# Shaping a minibinder for a bacterial M15C peptidase

The starting design is an 83-residue minibinder that lays its strands and loops against a helix and neighbouring segments of a bacterial Peptidase M15C domain-containing protein. All structures and outcomes here are computed, not measured.

Target: MNALLPAFRLALVLALEQANRETVGKFTNFYAWVIFETYRSQTRQDYLYAQGRTRPGSIVTHTKHSRHTERDAADIVWLDRKGRFHWDGPLVLWQILGHAARTYGLEWGGDWSSFVDLPHIQAKAREVP

Starting design: MEVEEVEFDPEKAILRIIDDDGKEITGKLLSREESPDLTIYTYDIDEEHFAKVEVREFLTVVSFFDKSDPEEFEENHFLPNPQ

Binder E54 and S63 meet R9 on the target helix. Further along, binder residues 56–61 cover target V13 and E17, with E57 reaching target R21. The binder's last strand contacts target A3, L4, V34 and I35. Every replacement below is made in the binder, on the current lead, initially the starting design.

## E54→R + E57→S

Q: E54 and E57 form salt bridges with target R9 and R21. Is it correct to say that this design outperforms the current lead in predicted binding?

A: Incorrect; it falls far short, with no reliable placement. Both acids facing arginines are gone, and R54 may repel target R9.

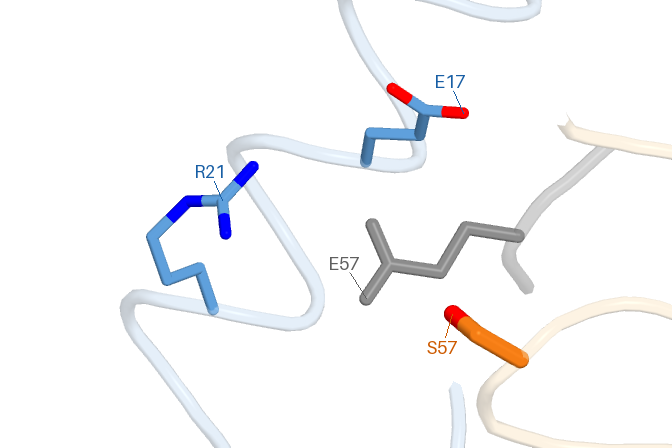
E57→S beside target E17 and R21, with old side chains gray, new ones orange and target residues blue. These views use one predicted model apiece and draw its polar contacts as dashes; the text follows the consensus of the predictions, so the two can differ.

## S63→P + F73→L

Q: S63 hydrogen-bonds to target R9, and F73 rests against target P6 and R9. Is this a predicted upgrade?

A: No, it's a steep downgrade. P63 only grazes R9, L73 makes a backbone hydrogen bond with target N2, and the binder shifts, losing its bridge to target R21. Proline may distort the strand.

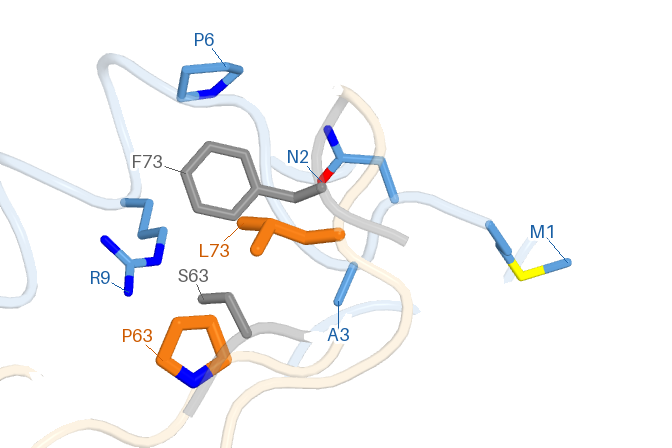
S63→P + F73→L with target N2, P6 and R9.

## E2→V + L59→N

Q: E2 brushes target R44, while L59 covers target V13 and L16 and bonds to E17 through its backbone. How is predicted binding affected?

A: Very negatively, and no dependable pose emerges. Polar asparagine probably suits that hydrophobic patch poorly, though E2→V may contribute.

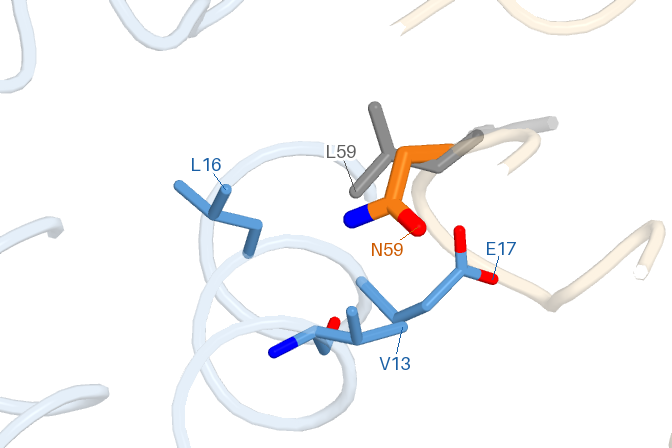
L59→N, overlaid on the earlier pose, with target V13, L16 and E17.

## E7→I + F73→A

Q: E7 has no steady partner, and F73 lies against target P6 and R9. Is this design predicted to outperform the current lead?

A: Yes, and it becomes the current lead. I7 makes no lasting contact, A73 skims target A3 and R9, and binder N76 gains a hydrogen bond to R9. Removing the ring may let the last strand settle, but neither replacement is tested alone.

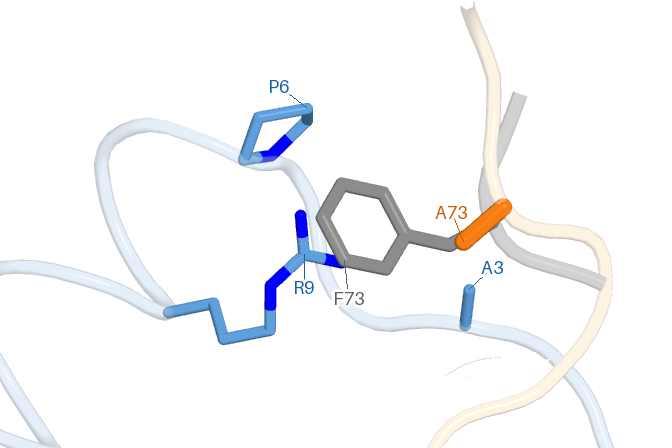
F73→A with target A3, P6 and R9.

## F58→Y + F78→Q

Q: F58 spans target E17, N20, R21 and V24, and F78 nestles among target L4, R9, V13 and I35. Is this a predicted upgrade?

A: No, it's a large downgrade. In a different pose, Y58 keeps only E17 and Q78 disengages. Added polarity at these largely nonpolar contacts is a likely cause.

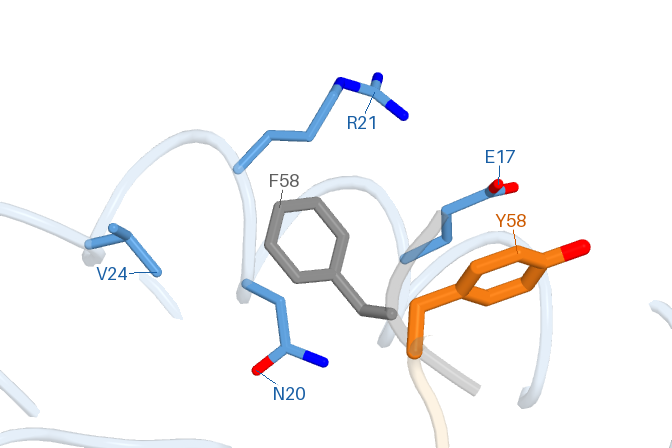
F58→Y with target E17, N20, R21 and V24.

## D20→E + H77→F

Q: Neither D20 nor H77 consistently touches the target. How is predicted binding affected?

A: It isn't, really. The new side chains also find no partner, so the current lead stays.

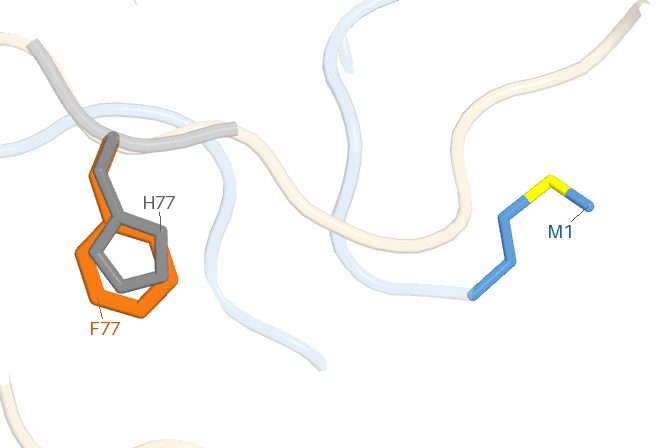
H77→F with target M1.

## E57→D + N76→W

Q: E57 bridges to target R21, while N76 touches target A3 and hydrogen-bonds to R9 and the L4 backbone. Does this design outperform the current lead in predicted binding?

A: No, it underperforms badly. The pose shifts, D57 loses the bridge, and W76 rests on R9 without those hydrogen bonds. Aspartate is probably too short, and tryptophan too bulky.

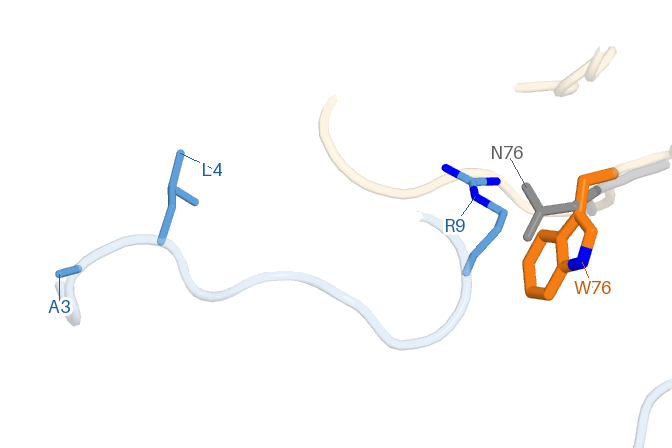
N76→W with target A3, L4 and R9.

## E74→P + F78→Y

Q: E74 grazes target M1, N2 and A3, and F78 fills the patch around target L4, V13 and I35. Is this a predicted upgrade?

A: No, it's a downgrade. The binder shifts, P74 loses contact, and Y78 retains only I35. The hydroxyl may fit poorly there, and proline lacks the backbone NH used in strand pairing.

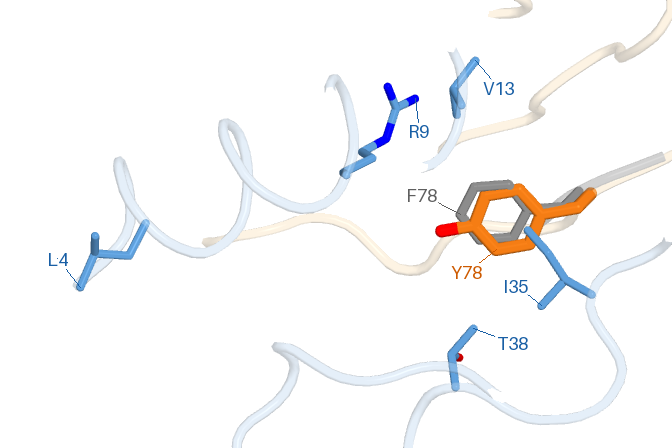
F78→Y with target L4, R9, V13 and I35.

## E74→L + H77→F

Q: E74 lightly touches the target's first residues, and H77 has no steady partner. How is predicted binding affected?

A: Hardly at all. F77 stays unengaged, while L74 pairs backbone to backbone with target N2 and A3, without evident benefit.

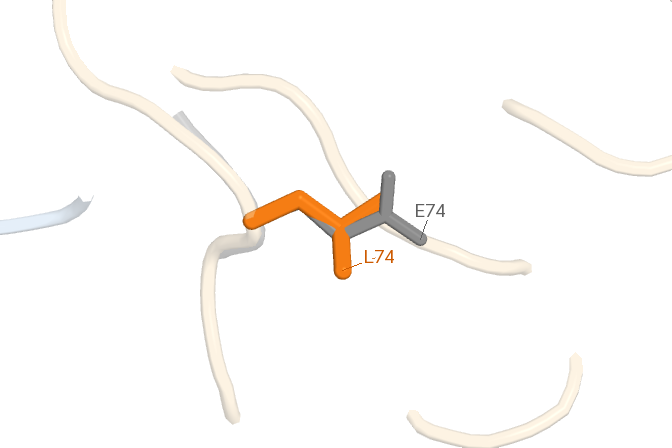
E74→L, with no target residue near enough to draw.

## R56→H + F78→W

Q: R56 lies across target V13, L14 and E17, and F78 meets target L4, R9, V13 and I35. Is this design predicted to outperform the current lead?

A: No, it underperforms. W78 additionally reaches target L12 and L16, but H56 loses L14, binder L59 leaves V13, and binder N76 loses its bond to R9. The larger ring may crowd its neighbours, or the shorter histidine may be responsible.

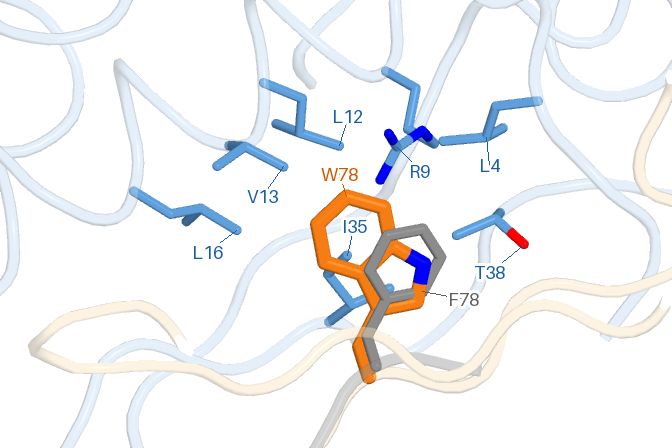
F78→W with target L4, L12, V13, L16 and I35.

## E72→N + N76→D

Q: E72 forms a salt bridge with target R71, and N76 hydrogen-bonds to target R9 and the L4 backbone. Is this a predicted upgrade?

A: No, it's a sideways move. N72 loses its bridge, while D76 forms one with R9 and keeps the L4 bond. Gain and loss may cancel.

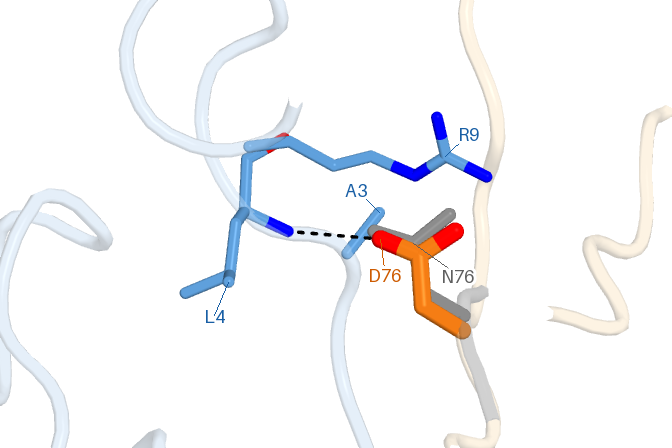
N76→D with target A3, L4 and R9.

## K23→E + F65→Y

Q: K23 and F65 make no steady target contact. How is predicted binding affected?

A: Not noticeably. Both positions remain outside the interface, which probably explains why even a charge reversal is tolerated.

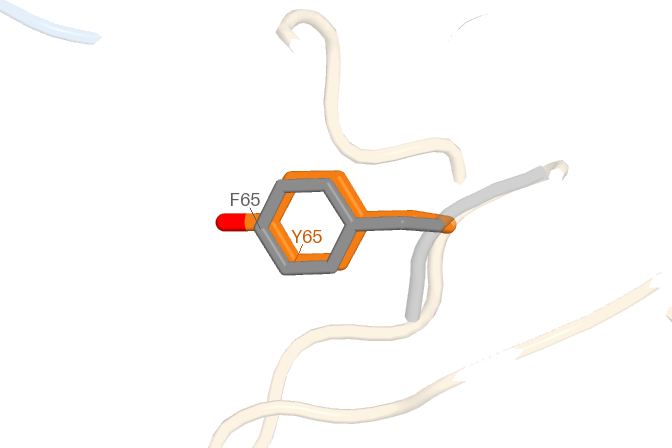
F65→Y, with no target residue near enough to draw.

## S63→D + H77→F

Q: In the current lead, neither S63 nor H77 holds on to the target. Is it correct to say that this design is predicted to outperform it?

A: Correct; it becomes the current lead. D63 forms a salt bridge with target R9, and binder E54 regains its own, while N76 gives up its bond to R9. F77 finds no partner and made no apparent difference in earlier pairings, so the added acid is the likelier cause.

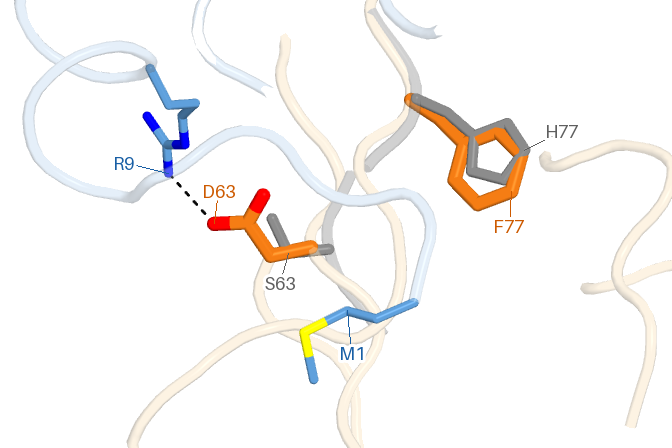
S63→D + H77→F with target M1 and R9.

## D20→E + E74→L

Q: D20 has no steady partner, and E74 now pairs with the backbone of target N2 and A3. Is this a predicted upgrade?

A: No, it's level. E20 remains unengaged and L74 keeps the pairing, which needs no glutamate side chain.

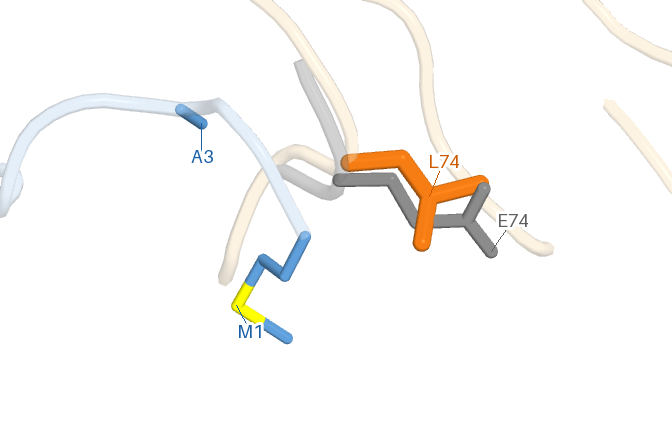
E74→L with target M1 and A3.

## E5→I + E74→L

Q: E5 sits outside the interface, and E74 bonds to the backbone of target N2 and A3. How is predicted binding affected?

A: Very little. I5 gains no contact, and L74 preserves the same bonds.

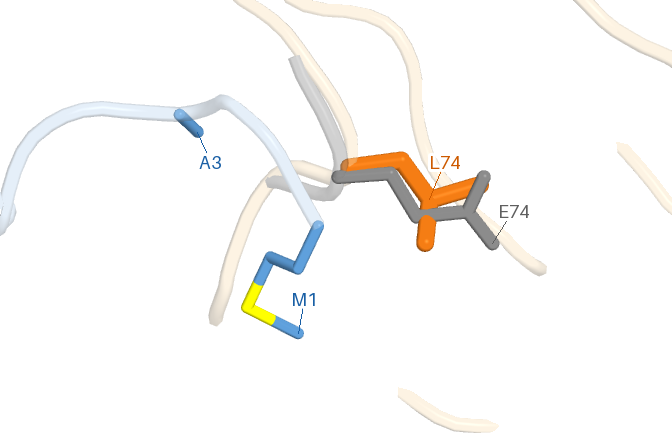
E74→L beside target M1 and A3.

## D20→E + Y41→L

Q: Neither D20 nor Y41 steadily contacts the target. Does this design outperform the current lead in predicted binding?

A: No, it underperforms. Neither new residue engages, yet binder E57 loses target R21 and binder F78 loses target R9. Since D20→E was tolerated before, Y41→L may disturb the binder's fold, although direct contacts don't explain the result.

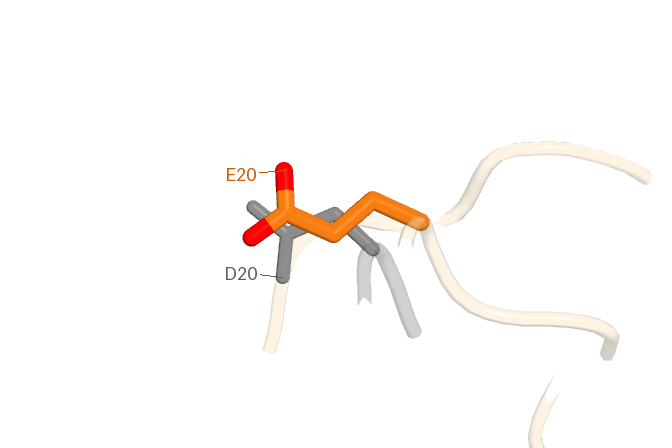
D20→E, with no target residue near enough to draw.

## E57→G + N81→A

Q: E57 bridges to target R21 and bonds to E17 through its backbone, while N81 brushes target Y31. Is this a predicted upgrade?

A: No, it's a large downgrade. A81 still brushes Y31 and G57 keeps the backbone bond, but the bridge disappears and binder F78 and P80 lose contacts. As with serine and aspartate, losing glutamate's charged reach plausibly matters.

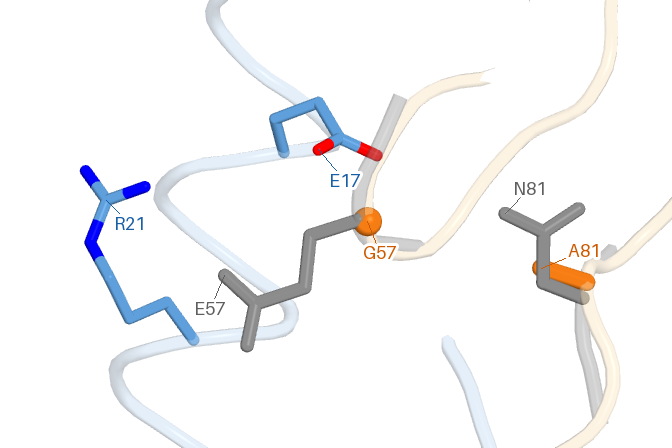
E57→G + N81→A with target E17 and R21.

## I18→T + E74→L

Q: I18 has no steady partner, and E74 pairs with target N2 and A3. How is predicted binding affected?

A: It barely moves. T18 stays out of the interface, and L74 again maintains the backbone pairing.

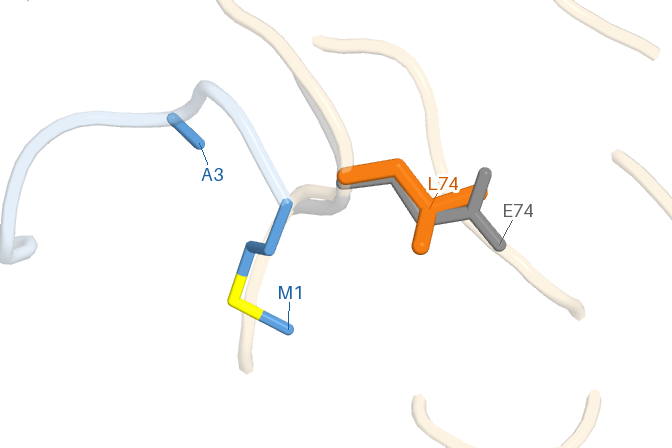
E74→L near target M1 and A3.

## E54→Q + E74→D

Q: E54 forms a salt bridge with target R9, and E74 pairs with the backbone of target N2 and A3. Is this design predicted to outperform the current lead?

A: No, it trails far behind, without a trustworthy pose. Glutamine removes a charge facing R9, and aspartate favors strands less than glutamate or leucine does. Either could contribute.

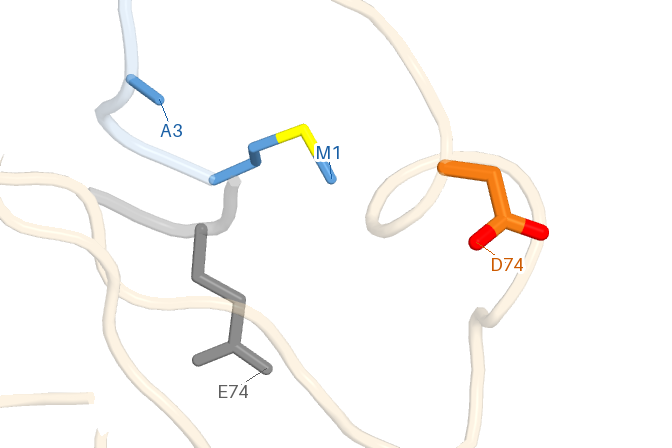
E74→D, overlaid on the earlier pose, with target M1 and A3.

## What this target wants

The best design carries E7→I + S63→D + F73→A + H77→F. It is predicted to bind far better than the start, with a confidently modelled interface.

Final design: MEVEEVIFDPEKAILRIIDDDGKEITGKLLSREESPDLTIYTYDIDEEHFAKVEVREFLTVVDFFDKSDPEEAEENFFLPNPQ

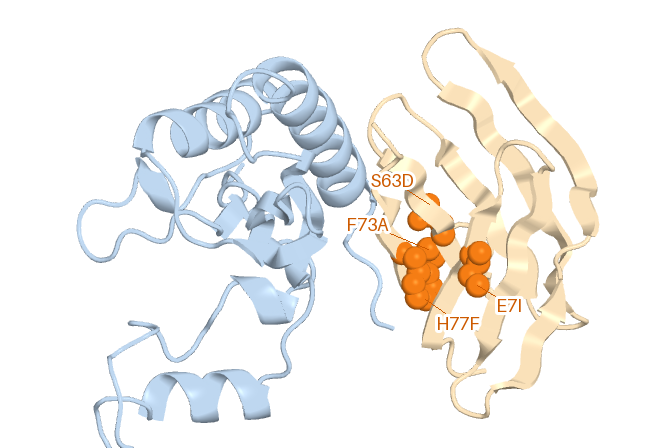
The final complex, with the target pale blue, the binder pale orange and replaced side chains as orange spheres.

The predictions favor acids facing the target's arginines: binder E54 and D63 at R9, and the longer glutamate at binder position 57 for R21. They also favor hydrophobic cover from binder F58, L59 and V61 along the target helix, and phenylalanine at position 78 against target L4, V13 and I35. Backbone bonds from binder residues 57–59 to target E17 help seat the loop.

Near the target's N-terminus, the favored binder has a small residue at 73, glutamate or leucine at 74 for backbone pairing, and asparagine or perhaps aspartate at 76.

The predictions discourage removing the acids at 54 and 57, putting proline in the contacting strands, adding polarity at 58, 59 or 78, and adding bulk at 76 or 78. Positions outside the interface are mostly tolerant, with Y41 a possible exception. Because replacements come in pairs, each single-position preference remains an inference.